# Mutations in a minibinder against a bacterial ABM domain-containing protein

An arginine near the C-terminus marks the site examined here on a bacterial ABM domain-containing protein. It lies in a strand that pairs with the first strand of a 71-residue minibinder. All structures and outcomes below come from computation, and none rests on a binding measurement.

Target: MSYKVVLVFDLVQGMADEELRRSQEDGSFPNLLAAQPGFREFELVKVNESKTLSIQTWETEKDWWQALETVRQQAASTAADPPRENILISRDFLGGWVKAHRAVGG

Starting binder: SEEEIEEEMEKIFDEIAEEAVKNGYKARFLKLEFKDGDKEYLVFFFIVELPNGEKYLLGMDEYELEEEEEQ

A model of the two together, with the target as the first chain:
Amino acid sequence: MSYKVVLVFDLVQGMADEELRRSQEDGSFPNLLAAQPGFREFELVKVNESKTLSIQTWETEKDWWQALETVRQQAASTAADPPRENILISRDFLGGWVKAHRAVGG
Amino acid sequence: SEEEIEEEMEKIFDEIAEEAVKNGYKARFLKLEFKDGDKEYLVFFFIVELPNGEKYLLGMDEYELEEEEEQ
Repeated sequence: MSYKVVLVFDLVQGMADEELRRSQEDGSFPNLLAAQPGFREFELVKVNESKTLSIQTWETEKDWWQALETVRQQAASTAADPPRENILISRDFLGGWVKAHRAVGG
Repeated sequence: SEEEIEEEMEKIFDEIAEEAVKNGYKARFLKLEFKDGDKEYLVFFFIVELPNGEKYLLGMDEYELEEEEEQ
């Protein structure tokens, strides 16, 4: 059964589109996670001008926790990266199993 | 109760889906169950996808589940 993780990015006002763009870059937090064992996909969703989501699908919950640990260690080793304006106020996540999914339209 | 919450969320999604179809959008409803500490939560996501592929969250609701165990 697949496991879903929703990363929630709270951003400087007006930066949602910029965060969506940054999320697609190599080395972004979502793409570092995407390189880990058990990753299946992520999709980006805009909430408003100061908030975005990354909805991720993992093969197992264990794969998610292992990936998070690995990526945190990688991020700690890159502290010397060139400066870029920080637009992230906070990042949180919640994870769980899909109990219902419906899709209509298209 | 959990059943009442789920029924209300499904009704809300039916309304959203009708409007999405009228406007040429796709609509998605996702219900997750997750645990945070000793508490369990239901989280509902209502998402629309525009024809150009952009996705927007219309709403997200969280409900803490009560433990209904005996004693």

The binder's strand 1 runs along target residues W97 to V104, its helix 1 lies over target R102 and V104, and its strand 3 pairs with target K46. Each variant is made from the running best, initially the starting binder, and compared with it. Mutations always refer to the binder.

(1) A27R is predicted to bind much worse. A27, in strand 1, forms a backbone hydrogen bond with target V104, but the variant cannot be placed reliably on the target. A long, positive side chain may be unwelcome this near target R102.

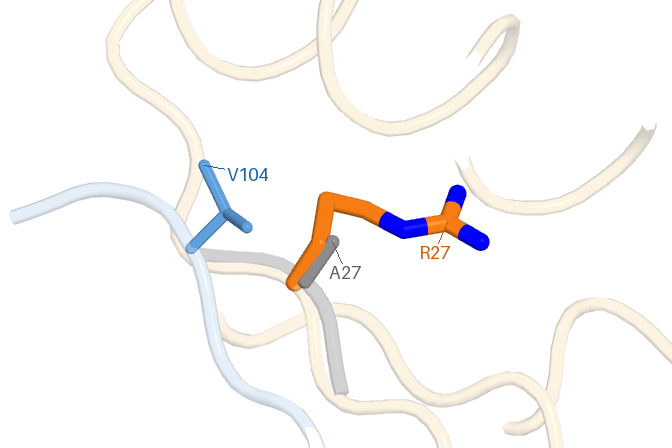
A27R is shown beside target V104, with the old side chain gray, the new one orange and the target blue. These views use one predicted model apiece and draw its polar contacts as dashes; the text counts only contacts that most of the models share.

(2) With K55R, predicted affinity decreases. In strand 3, K55 forms a salt bridge with target E43, rests against V45 and pairs with the K46 backbone. Arginine retains the latter contacts but merely packs against E43, and binder K26 loses touch with target G105. Positive charge alone appears insufficient without suitable geometry.

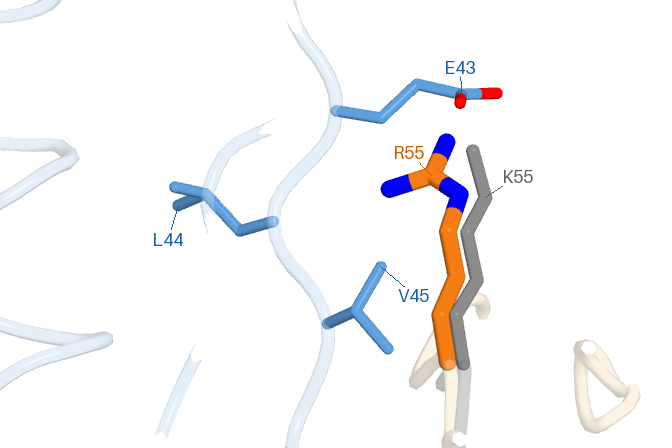
K55R is shown with target E43, L44 and V45.

(3) Combining L57Y and E62H in strand 3 is expected to give a much weaker binder. L57 pairs with the backbone of target K46 and packs against V47 and L53, whereas E62 only grazes target L94. No dependable complex emerges. Tyrosine may crowd the aliphatic patch, although the two mutations cannot be separated.

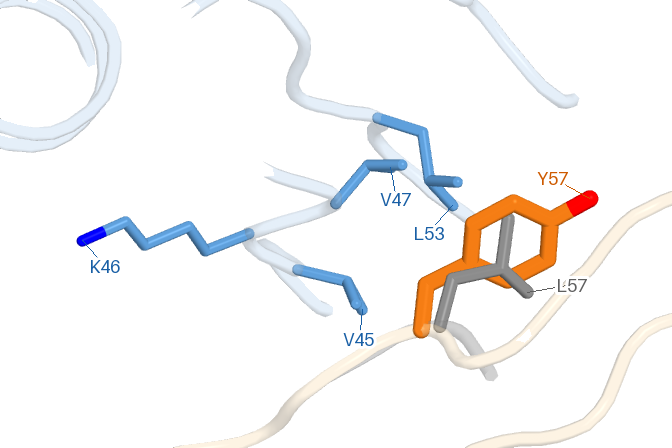
L57Y is shown with target V45, K46, V47 and L53.

(4) The variant carrying R28E, F34R and L57I is predicted to bind worse. In strand 1, a salt bridge to target E43 gives way to like charges close together at position 28, while R34 still touches target L94. I57 shifts from target V47 to V45 and loses the backbone bond to K46, which binder Y56 also stops touching. Repulsion and disturbed strand pairing are both plausible causes.

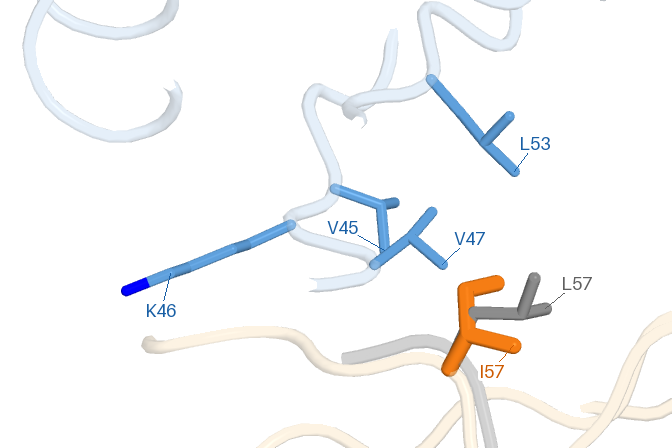
L57I is shown with target V45, K46, V47 and L53.

(5) K55M lowers predicted affinity. Methionine resembles lysine in shape but cannot form the salt bridge to target E43, and the binder's position becomes uncertain. Together with K55R, this suggests that lysine supplies both the right charge and the right reach.

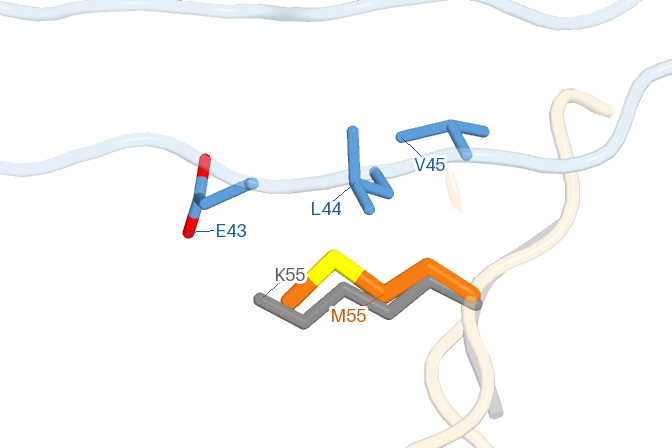
K55M is shown with target E43, L44 and V45.

(6) When R28H, K55E and L57V are combined, predicted affinity decreases sharply. Both positive partners of target E43 are replaced, one by an acid, and the side chain covering target V47 and L53 is shortened. The complex is too uncertain to interpret, but poorer charge matching probably contributes.

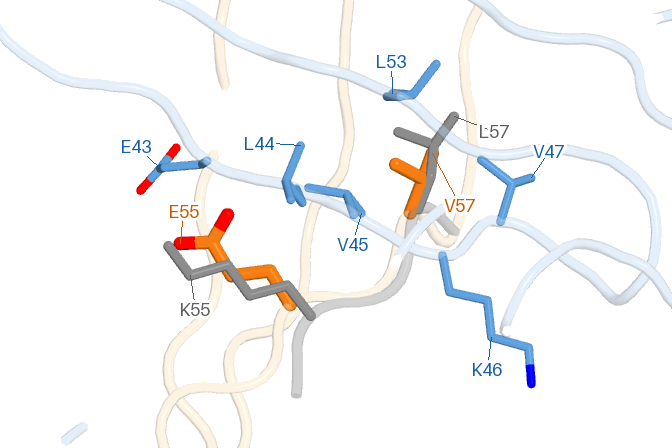
K55E and L57V are shown with target E43 through V47 and L53.

(7) A27F, F34L and L57R together leave predicted affinity about the same, so the running best is retained. F27 keeps the backbone bond to target V104 and adds packing there, and L34 touches target G95 as well as L94. R57 keeps target K46 and V47 but loses L53. Binder K35 and D36 gain contacts around target L94 to W97, while binder K26, F29 and L30 each lose some packing. These changes may offset one another, and bulk alone seems unlikely to explain the earlier A27R result.

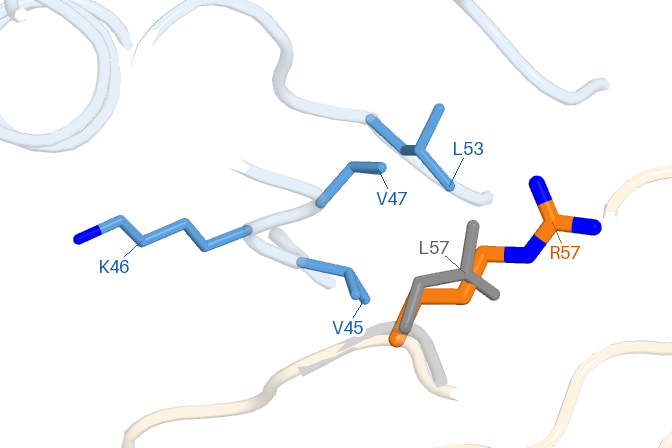
L57R is shown with target V45, K46, V47 and L53.

(8) With D14G, A27F and L32F, the design is expected to be a far weaker binder. No reliable placement is obtained. Glycine removes a salt bridge to target R102 and may destabilize helix 1, while phenylalanine may overfill the space L32 occupies against target K4 and V98. A27F is the less likely cause, since it is tolerated in the previous combination.

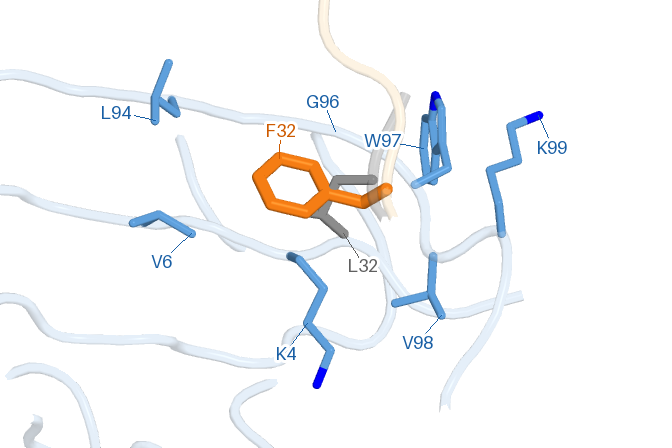
L32F is shown with target K4, V6, L94 and G96 through K99.

(9) The pair A17L and K26M is predicted to bind worse. A17, in helix 1, sits against target V104, and K26, in strand 1, lies over the terminal G105 and G106. Leucine might crowd V104, but the modelled complex is too doubtful to assign a cause.

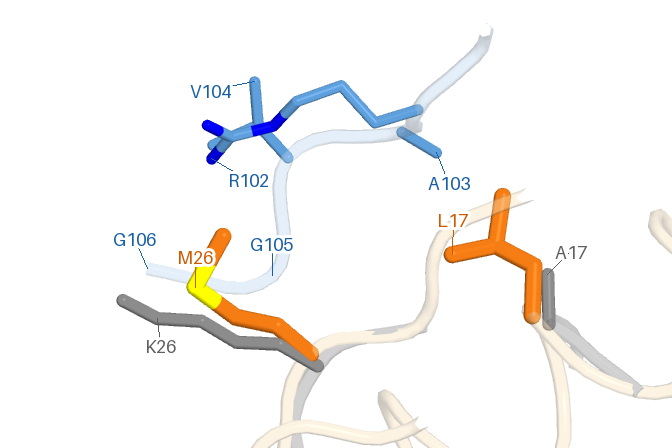
K26M and A17L are shown with target R102 through G106.

(10) F45Y is predicted to bind better and becomes the running best. In strand 2, phenylalanine packs against target V6 and L53, whereas tyrosine keeps only V6. No hydrogen bond to the target appears for the added hydroxyl, so the contacts do not explain the gain.

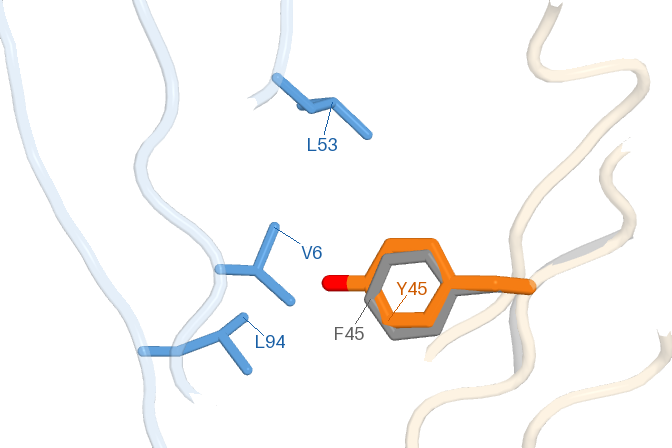
F45Y is shown with target V6, L53 and L94.

(11) With K31I and E33Y, predicted affinity increases, and both are carried forward. I31 preserves the backbone bonds and packing with target K99 and A100. Y33 keeps the backbone bond to target W97 and now packs against that residue, giving up the contacts of E33 with K99. Binder E6, in helix 1, forms a salt bridge with K99 instead. Both new residues favor strands, and isoleucine removes a positive charge beside K99, so either may contribute.

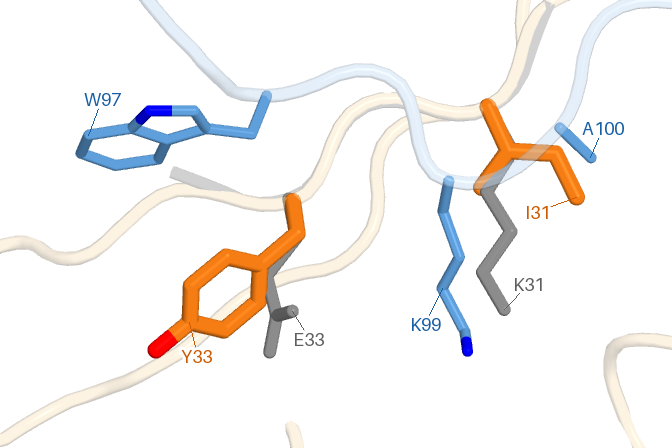
K31I and E33Y are shown with target W97, K99 and A100.

(12) Adding K26V, R28S and F29L is expected to yield a stronger binder, which becomes the running best. V26 only brushes the target's tail. S28 still packs against target A103 but lacks the arginine's salt bridge to E43 and hydrogen bond to H101. L29 keeps the backbone bond to target R102 without the packing. These losses do not account for the improvement, but they indicate that the salt bridge from position 28 is dispensable in this combination.

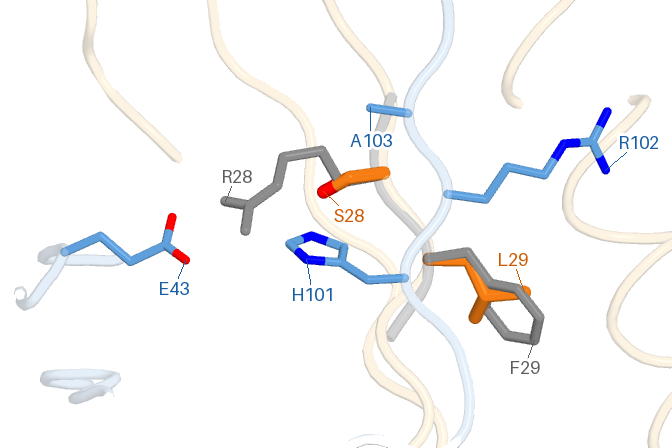
R28S and F29L are shown with target E43, H101, R102 and A103.

(13) F13N, L32V and Y45W together cause a large decrease in predicted affinity. F13 covers target R102 and V104, whereas N13 makes no lasting contact. V32 moves from target K4 and V98 to G96 and W97, and W45 stays on target V6. Binder Y33 gains packing with target K99, but binder E2 and E6 lose their salt bridges to K99, and E10 loses its bridge to R102. This suggests that helix 1 is loosened, perhaps for lack of the phenylalanine.

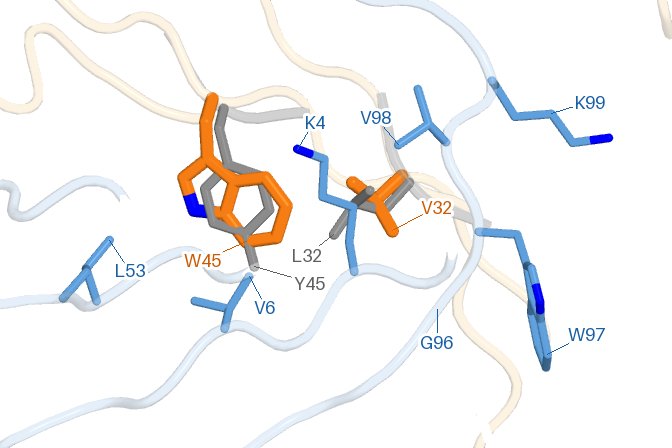
L32V and Y45W are shown with target K4, V6, L53 and G96 through K99.

(14) F34H is predicted to bind better and is kept. Histidine preserves the packing against target L94 and adds a hydrogen bond to the backbone of G95. A polar ring probably suits this position because glycine leaves its backbone accessible beside the leucine.

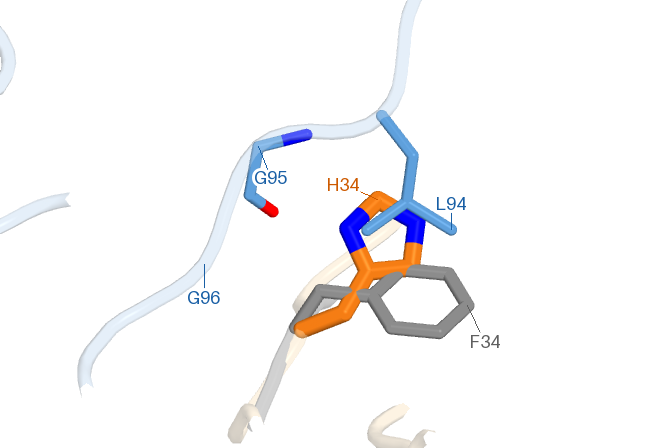
F34H is shown with target L94, G95 and G96.

(15) E10N makes little difference to predicted affinity and is not adopted. The salt bridge from helix 1 to target R102 becomes a hydrogen bond. A neutral polar partner appears sufficient, possibly because binder D14 still offers a negative charge.

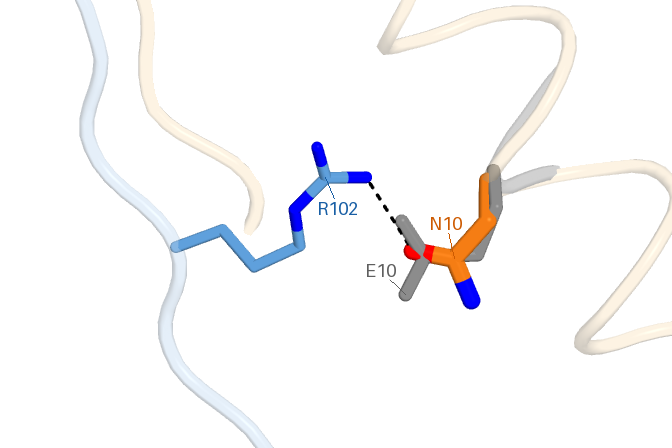
E10N is shown with target R102.

(16) The combination of F13L, L32G and V43F is expected to be a much weaker binder. It shrinks the cover over target R102 and V104, removes the side chain lying against K4, G96 and V98, and enlarges the strand 2 residue touching target L94. Glycine may also weaken strand 1. With no trustworthy complex, these effects remain unresolved.

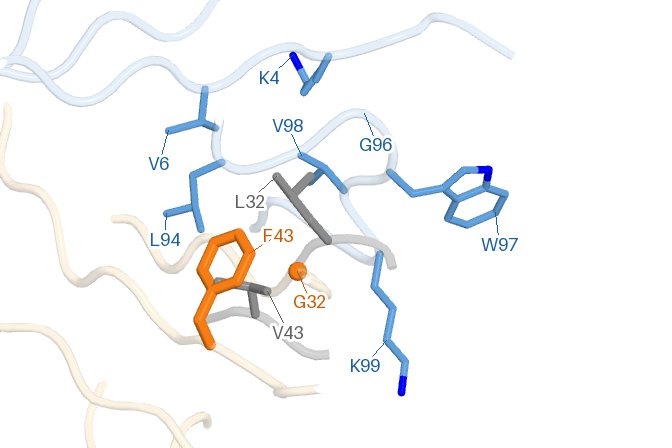
L32G and V43F are shown with target K4, V6, L94 and G96 through K99.

(17) For L30W, predicted affinity decreases. Tryptophan keeps the leucine's packing against target K4, V98 and H101 and adds a hydrogen bond to E43. Binder Y33 gains contact with target K99, but binder V43 leaves target L94. The larger ring may shift the sheet enough to outweigh the new bond.

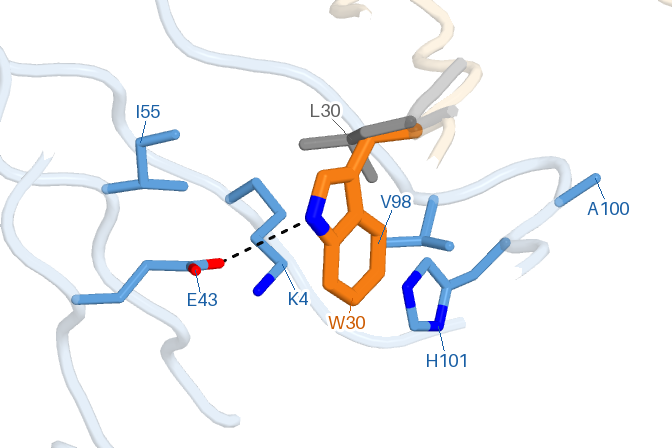
L30W is shown with target K4, E43, I55, V98, A100 and H101.

The best design overall is variant 14, which carries K26V, R28S, F29L, K31I, E33Y, F34H and F45Y. It is predicted to bind much better than the starting binder, and its interface is modelled with confidence.

Final binder: SEEEIEEEMEKIFDEIAEEAVKNGYVASLLILYHKDGDKEYLVFYFIVELPNGEKYLLGMDEYELEEEEEQ

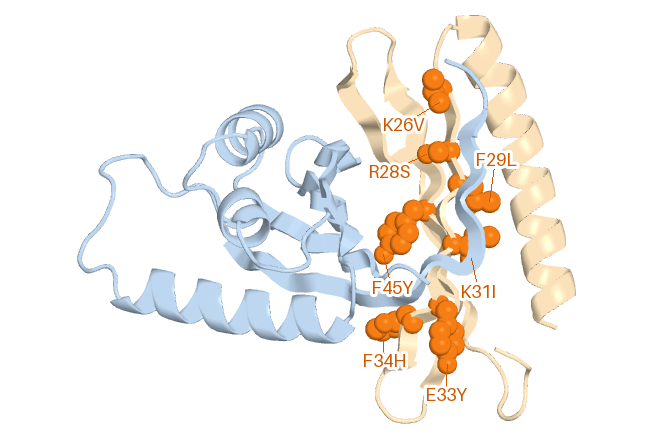
The final complex is shown with the target pale blue, the binder pale orange and the side chains that differ from the start as orange spheres.

Against this target, the predictions favor a binder strand paired with the backbone of W97 to V104, with further pairing between binder position 57 and target K46. The clearest preferences, from single mutations, are lysine at binder position 55 facing target E43, histidine at 34 beside target L94 and G95, tyrosine at 45 against target V6, and leucine over tryptophan at 30.

Evidence from combined mutations is less direct. It favors phenylalanine at binder position 13 over target R102 and V104, leucine at 32 against target K4 and V98, and isoleucine at 31 with tyrosine at 33 along target W97 to A100. Acidic residues in helix 1 complement target K99 and R102, although asparagine serves about as well at position 10. The predictions argue against arginine at 27 and, more tentatively, against acids facing target E43, glycine at 14 or 32, and smaller side chains at 13.